Interviewer: What are the two sequences?

The target, a transglutaminase-like domain-containing protein: MNIVQEFEKIRDIPYRIPLSTTERDDCCSGKSEQLLKILKVAGHGARYRVCTFRWSDLNLPNWVEQVPHENECTHTYIEILLDGEWKIVDATWDRGLKNIFAVNNNWDGRSNTEVAVPVRKLFSPKQSAEYMKRSATTDAIAEDLKKNGKFYEAFNRWLETKRREPRTK

The starting design, a 70-residue minibinder: MSSSDSPEWERRYVRKMYRDLQELKQEGLSLEEFKELVEKYIAGIDTEEEYKKAYKELKKFIKEIRKKRK

Modelled complex:
């Protein structure tokens, strides 16, 4: 197994926040779950990490930012045990978003990637695992969507407009 | 750019335990046993006291494994 190739496959799933309890999770939590499973099957130590960030720190356009939503949010990535050290592996932003976010393009399979968001608070490994279980329930997802779903829809639309723009260098 | 936020004591214990498990692997520990031990002793614990206890337990386990192989 080539862990860089698996990282790149998962990274390049277009990032999308699910808008219903039955939609596939292609946001940070779903991508992290896929990567964790693959790496564990391959024999690597791997664990979740959960942090908080604020949507206001992401430079969203006014038409997205103005949609009512909770400003504090969680972000999930993984750590992989490489040569006796935990390394950050964050496959969140796909290459289609390189004009608005820092995409992890050149992971060497040995060093930390960048974390996809500006971290405010970091959960411990146990707290991260517990959060992932708690947040994945149908009731938790439905509650989140009740509060924030219109915002997520606007955010997803913004991402699609950015993927479709002609690229300039 | 981003660095690990892991405390230095976590890094020390993780390196020690990982090195010990790699030695057992070279001595014939299976990949499945290696994965189980990483999960048990390294991947899911939070505090320095938990790591200290895990390290003591791993050392005892290693002694027992090596004793049985004689």
């Amino acid at each position: 197994m080539n862990i860089v190739q698996e990282f790149e496959k998962i990274r390049d799933i277009p990032y999308r926040i699910p808008l219903s309890t039955t939609e596939r999770d292609d946001c940070c939590s779903g991508k992290s779950e896929q990567l964790l499973k693959i790496l564990k099957v391959a024999g690597h130590g791997a664990r979740y990490r959960v942090c908080t960030f604020r949507w206001s720190d992401l430079n969203l356009p006014n038409w997205v930012e103005q949609v009512p939503h909770e400003n504090e949010c969680t972000h999930t990535y993984i750590e992989i045990l490489l040569d006796g050290e935990w390394k950050i592996v964050d496959a969140t932003w796909d290459r289609g978003l390189k004009n608005i976010f820092a995409v992890n393009n050149n992971w060497d399979g040995r060093s930390n990637t960048e974390v996809a968001v500006p971290v405010r608070k970091l959960f411990s490994p146990k707290q991260s695992a517990e959060y992932m279980k708690r947040s994945a329930t149908t009731d938790a997802i439905a509650e989140d969507l009740k509060k924030n779903g219109k915002f997520y829809e606007a955010f997803n639309r913004w991402l699609e407009t950015k993927r479709r723009e002609p690229r300039t260098k | 750019m981003s660095s690990s936020d892991s405390p230095e004591w976590e890094r020390r214990y993780v390196r020690k335990m990982y090195r010990d498990l790699q030695e057992l692997k070279q001595e014939g520990l299976s990949l499945e046993e290696f994965k189980e031990l990483v999960e048990k002793y390294i991947a899911g614990i939070d505090t320095e006291e938990e790591y200290k206890k895990a390290y003591k337990e791993l050392k005892k386990f290693i002694k027992e494994i090596r004793k049985k192989r004689k």

And where do they meet?

Designer: Binder helix 1 lies against the target's Leu81 and Asp83 to Glu85, and reaches Arg47. Helix 2 meets target Lys40, Gly43, Leu81 and Trp86, while the following loop and helix 3 reach the region of target Ser124 and Lys126. Every structure and binding outcome here is computed, not measured. Mutations are in the binder, and each variant is compared with the best design so far, the reference.

Interviewer: Tyr18 in helix 1 rests against target Leu81, Asp83 and Gly84. Does p.Tyr18Phe gain or lose affinity?

Designer: Neither; predicted affinity is about conserved, and the reference stays. The variant cannot be placed reliably on the target, so I can only tentatively infer that the hydroxyl is dispensable.

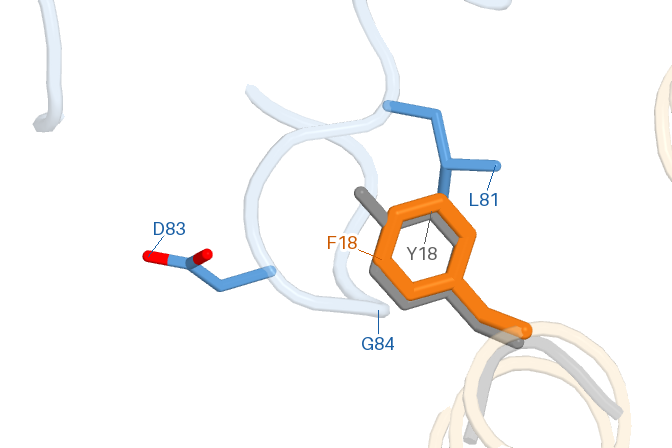
p.Tyr18Phe beside target Leu81, Asp83 and Gly84, with the old side chain gray, the new one orange and target residues blue. Only one of the repeated predictions is pictured each time, with dashes for its possible hydrogen bonds; the text counts only contacts that most of the models share.

Interviewer: Glu10 in helix 1 forms a salt bridge with target Arg47. Would p.Glu10Gly outcompete the reference?

Designer: No, it is predicted to lose, and its binding geometry is uncertain. Glycine removes the charge and tends to loosen helices; either could be responsible.

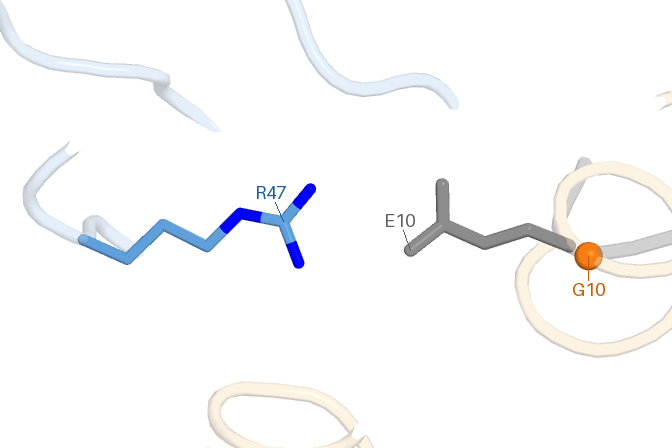
p.Glu10Gly beside target Arg47.

Interviewer: Loop residue Asp46 hydrogen-bonds to target Ser124 and the Lys126 backbone, and Glu50 in helix 3 pairs with that lysine's charge. How does p.Asp46Glu + p.Glu50Trp stack up?

Designer: Behind the reference in predicted binding, with no dependable placement. Glutamate may be too long for those hydrogen bonds, and tryptophan cannot form the salt bridge, but their effects cannot be separated.

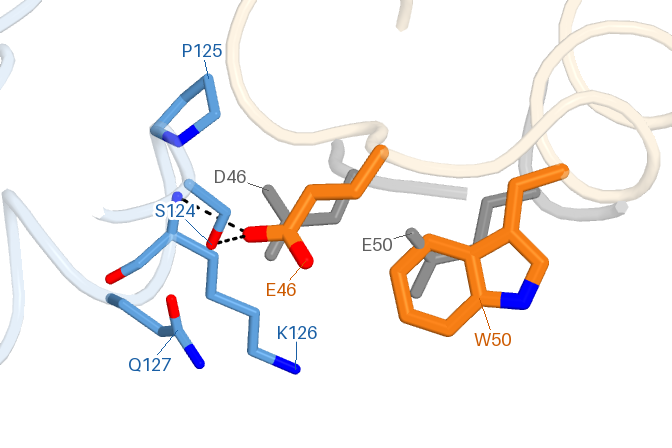
p.Asp46Glu + p.Glu50Trp beside target Ser124, Pro125, Lys126 and Gln127.

Interviewer: Ser4, in the N-terminal loop, grazes target Ile88. Is binding stronger or weaker with p.Ser4Glu?

Designer: Neither; it is computed to be about equal. The glutamate finds no lasting partner, and binder Arg15 loses touch with target Gly84. Position 4 seems to contribute little, and the starting design remains the reference.

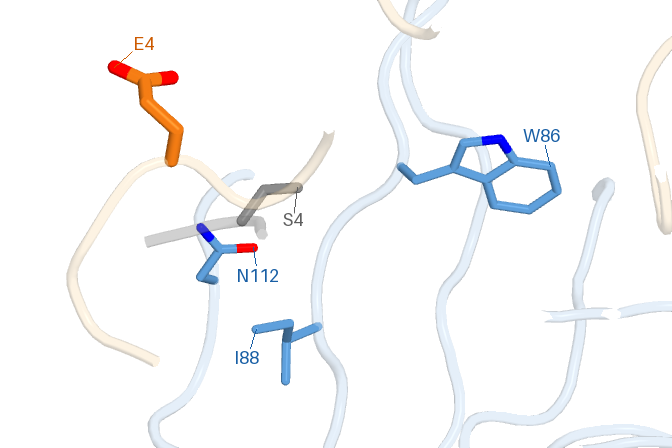
p.Ser4Glu near target Trp86, Ile88 and Asn112.

Interviewer: Gly44, in the loop after helix 2, only brushes target Lys126. Does p.Gly44Tyr gain or lose affinity?

Designer: It gains predicted affinity and becomes the reference. The tyrosine lies against target Arg47, Pro125 and Ala129. Binder Lys35 also picks up target Lys40, and binder Val38 meets target Gly45 and Leu81. The ring probably covers surface that glycine leaves bare, and may help seat helix 2.

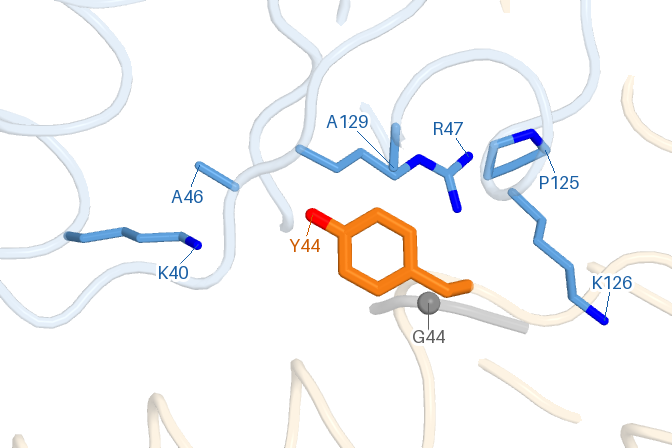
p.Gly44Tyr among target Arg47, Pro125, Lys126 and Ala129.

Interviewer: Back to Tyr18, against target Leu81, Asp83 and Gly84. Would p.Tyr18Leu outcompete this reference?

Designer: No, it is expected to lose by a wide margin, and no reliable arrangement emerges. Hydrophobicity alone seems insufficient. A flat ring may fit against the backbone around target Gly84 in a way that branched leucine cannot.

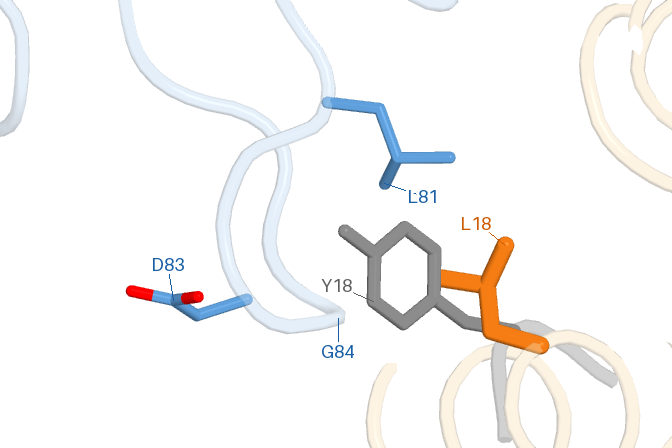
p.Tyr18Leu beside target Leu81, Asp83 and Gly84.

Interviewer: With that tyrosine on the same patch, how does p.Tyr18Phe stack up now that the binder carries Tyr44?

Designer: Roughly level in modelled binding, so Tyr18 stays. Phenylalanine keeps the same partners. Binder Asp5 gains contact with target Leu122, while binder Val38 leaves target Gly45. Together with the leucine result, this suggests the aromatic ring is what matters.

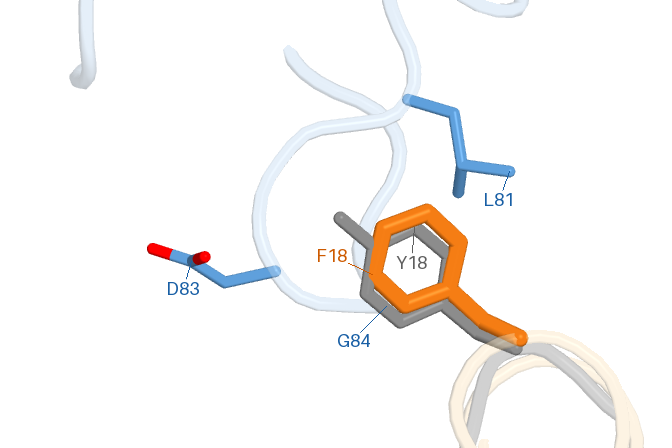
p.Tyr18Phe beside target Leu81, Asp83 and Gly84.

Interviewer: Arg15 in helix 1 touches target Gly84 and forms a salt bridge with Glu85. Stronger or weaker with p.Arg15Asp?

Designer: Weaker, by prediction. Its contacts cannot be read with confidence, but a negative charge near target Asp83 and Glu85 would plausibly turn attraction into repulsion.

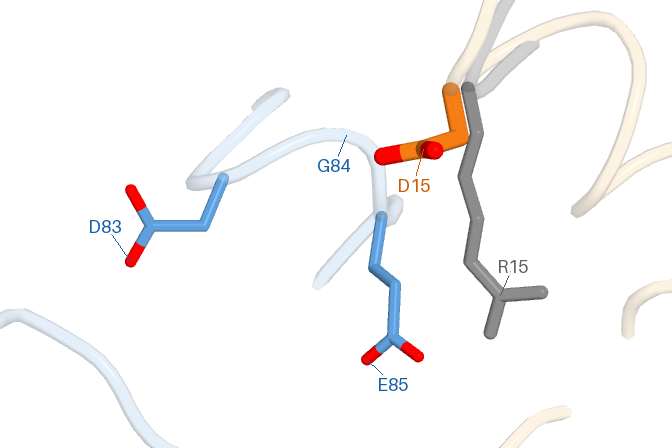
p.Arg15Asp beside target Asp83, Gly84 and Glu85.

Interviewer: Leu31 in helix 2 makes only glancing contact with target Gly43. Does p.Leu31Asn gain or lose affinity?

Designer: It is predicted to gain, and is carried forward. Asparagine settles against Gly43, perhaps because a polar amide suits that exposed backbone better than leucine does. Binder Glu10 loses its salt bridge to target Arg47, so that pairing appears dispensable here.

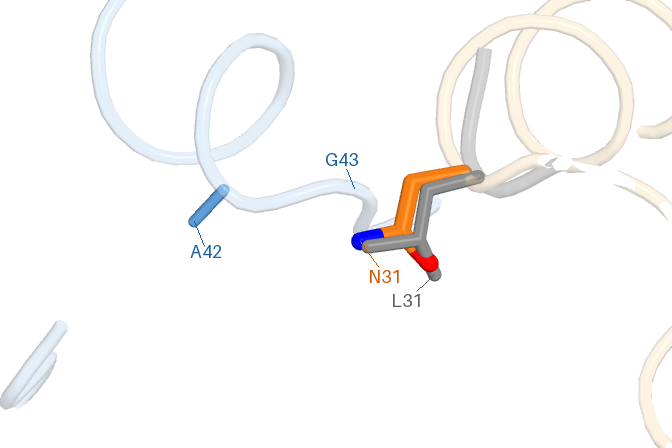
p.Leu31Asn beside target Ala42 and Gly43.

Interviewer: The binder's loop residue Ala43 sits against target Trp86, and its backbone hydrogen-bonds to target Arg47. Would p.Ala43Met outcompete the reference?

Designer: No, the prediction is a heavy loss. Methionine keeps the hydrogen bond and touches target Gly45, Arg47 and Trp86, but the binder shifts. Some contacts form, including binder Glu10's bridge to Arg47, while binder Arg15, Lys35 and Val38 leave target Gly84, Lys40 and Gly45, respectively. The larger side chain probably fits only by displacing the binder.

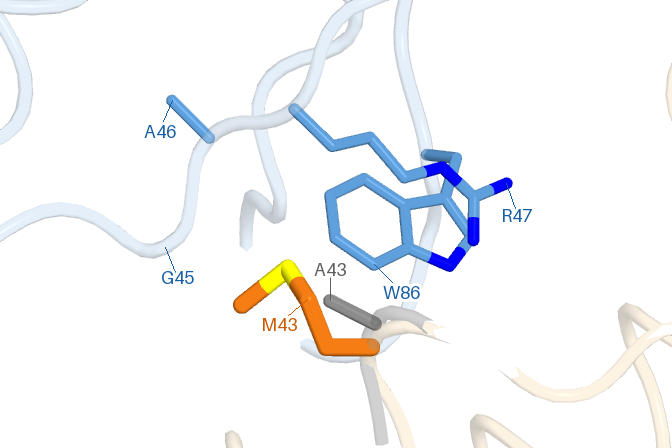
p.Ala43Met among target Gly45, Ala46, Arg47 and Trp86.

Interviewer: Lys35 in helix 2 lies against target Lys40. How does p.Lys35Ala stack up?

Designer: Far ahead in predicted binding, making it the new reference. Alanine still touches Lys40. Binder Val14, Asn31 and Glu32 now reach target Leu81, Ala42 and Val41, respectively, although binder Val38 leaves Leu81 and binder Ile42 leaves Trp86. Removing a long, positive side chain beside another lysine likely relieves repulsion or crowding.

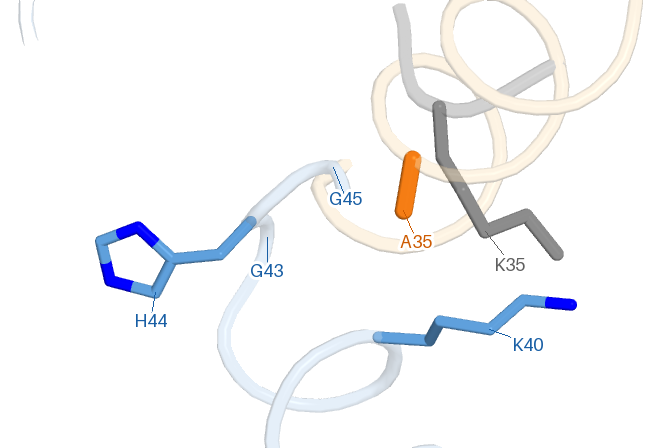
p.Lys35Ala near target Lys40, Gly43, His44 and Gly45.

Interviewer: In this reference, Arg15 touches target Gly84 without the salt bridge. Stronger or weaker with p.Arg15Lys?

Designer: Neither; the two are modelled as about equal, and arginine stays. Lysine touches Gly84 and bridges to target Glu85, and binder Val38 regains target Leu81. Either positive residue seems to suit this acidic patch.

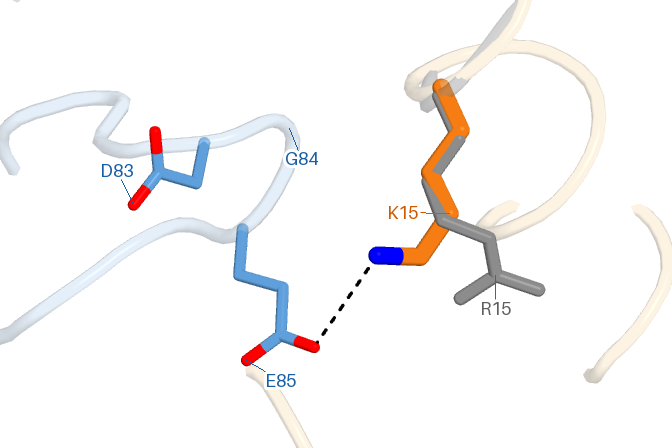
p.Arg15Lys beside target Asp83, Gly84 and Glu85.

Interviewer: Ile65 in helix 3 has no persistent contact with the target. Does p.Ile65Val gain or lose affinity?

Designer: Neither; computed affinity holds about steady, and the reference is unchanged. Valine also stays out of the interface, which probably explains the indifference.

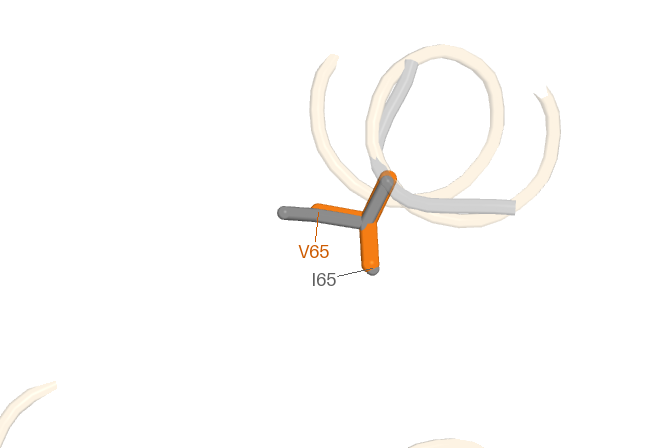
p.Ile65Val, with no target residue near enough to draw.

Interviewer: Arg15 touches target Gly84, and Asp46 hydrogen-bonds to target Ser124 and the Lys126 backbone. Would p.Arg15Met + p.Asp46Thr outcompete the reference?

Designer: No, it is predicted to lose. Methionine contacts target Asp83 and Gly84, but threonine only skims Lys126, without the hydrogen bonds. Binder Glu50 loses its bridge to Lys126, and binder Tyr44 its hydrogen bond to the target's Tyr48 backbone. New contacts at target Asp83 and Gly43 apparently do not compensate. A loosened loop is a plausible cause, though losing the charge at position 15 may also matter.

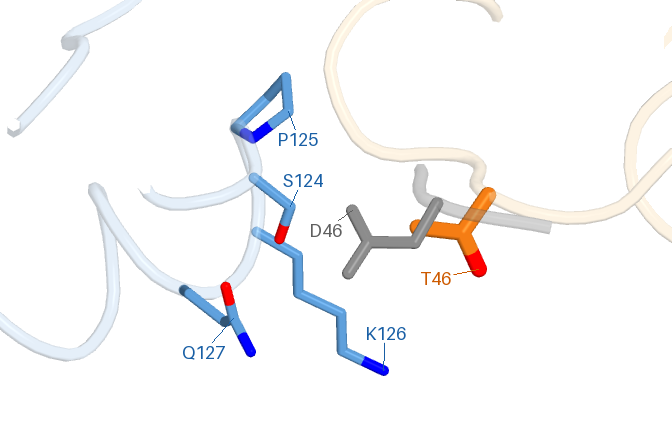
p.Asp46Thr beside target Ser124, Pro125, Lys126 and Gln127.

Interviewer: Phe34 in helix 2 lightly brushes target Gly43 and Gly45, while Ala54 in helix 3 has no stable target partner. How does p.Phe34Tyr + p.Ala54Ser stack up?

Designer: Ahead in predicted binding, so both mutations are kept. Tyr34 rests against target Gly43 and His44, while Ser54 finds no steady contact. Binder Arg15 regains its bridge to target Glu85, and binder Tyr18 and Lys25 hydrogen-bond to the target backbone at Asp83 and Gly43, respectively. Some contact with target Leu81 and Val41 is lost. Location makes Tyr34 the likelier contributor, but neither mutation is tested alone.

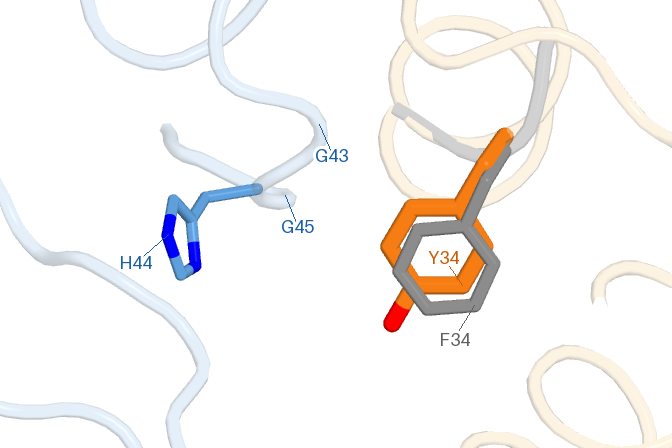
p.Phe34Tyr beside target Gly43, His44 and Gly45.

Interviewer: Ile42 in helix 2 leans on target Trp86. Stronger or weaker with p.Ile42Val?

Designer: Neither; predicted binding is about equal, and isoleucine stays. Valine keeps the contact, and binder Val14 and Val38 also reach Trp86, perhaps making up for the smaller side chain.

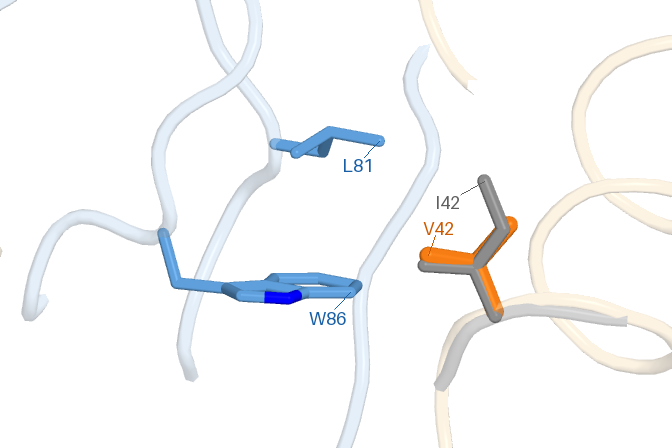
p.Ile42Val beside target Leu81 and Trp86.

Interviewer: Which design comes out best overall?

Designer: The one carrying p.Leu31Asn + p.Phe34Tyr + p.Lys35Ala + p.Gly44Tyr + p.Ala54Ser. It is predicted to bind far better than the starting design, and its interface is modelled with confidence.

Its sequence: MSSSDSPEWERRYVRKMYRDLQELKQEGLSNEEYAELVEKYIAYIDTEEEYKKSYKELKKFIKEIRKKRK

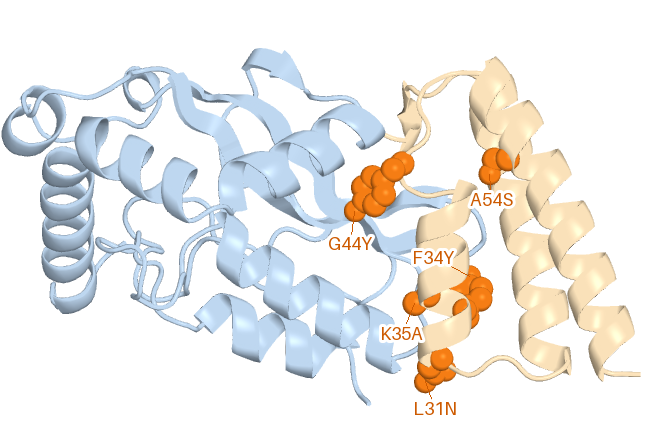
The whole final complex, with the target pale blue, the binder pale orange and side chains that differ from the start as orange spheres.

Interviewer: So what does this target want from a binder?

Designer: On helix 1, the predictions favor an aromatic ring at position 18, against target Leu81, Asp83 and Gly84, and arginine or lysine at 15, near target Glu85.

On helix 2, they favor small, uncharged alanine at 35 beside target Lys40, which pairs with binder Glu39. Asparagine at 31 suits the backbone around target Gly43. Tyrosine at 34 may help there too, though its evidence is shared with Ser54. Either isoleucine or valine serves at 42, against target Trp86.

In the following loop, they favor small alanine at 43 and tyrosine at 44, covering target Arg47, Pro125 and Ala129. They also favor keeping Asp46 and Glu50 for target Ser124 and Lys126, although that rests on paired mutations.

They disfavor glycine at binder position 10, aspartate at 15, leucine at 18, lysine at 35 and the bulk of methionine at 43.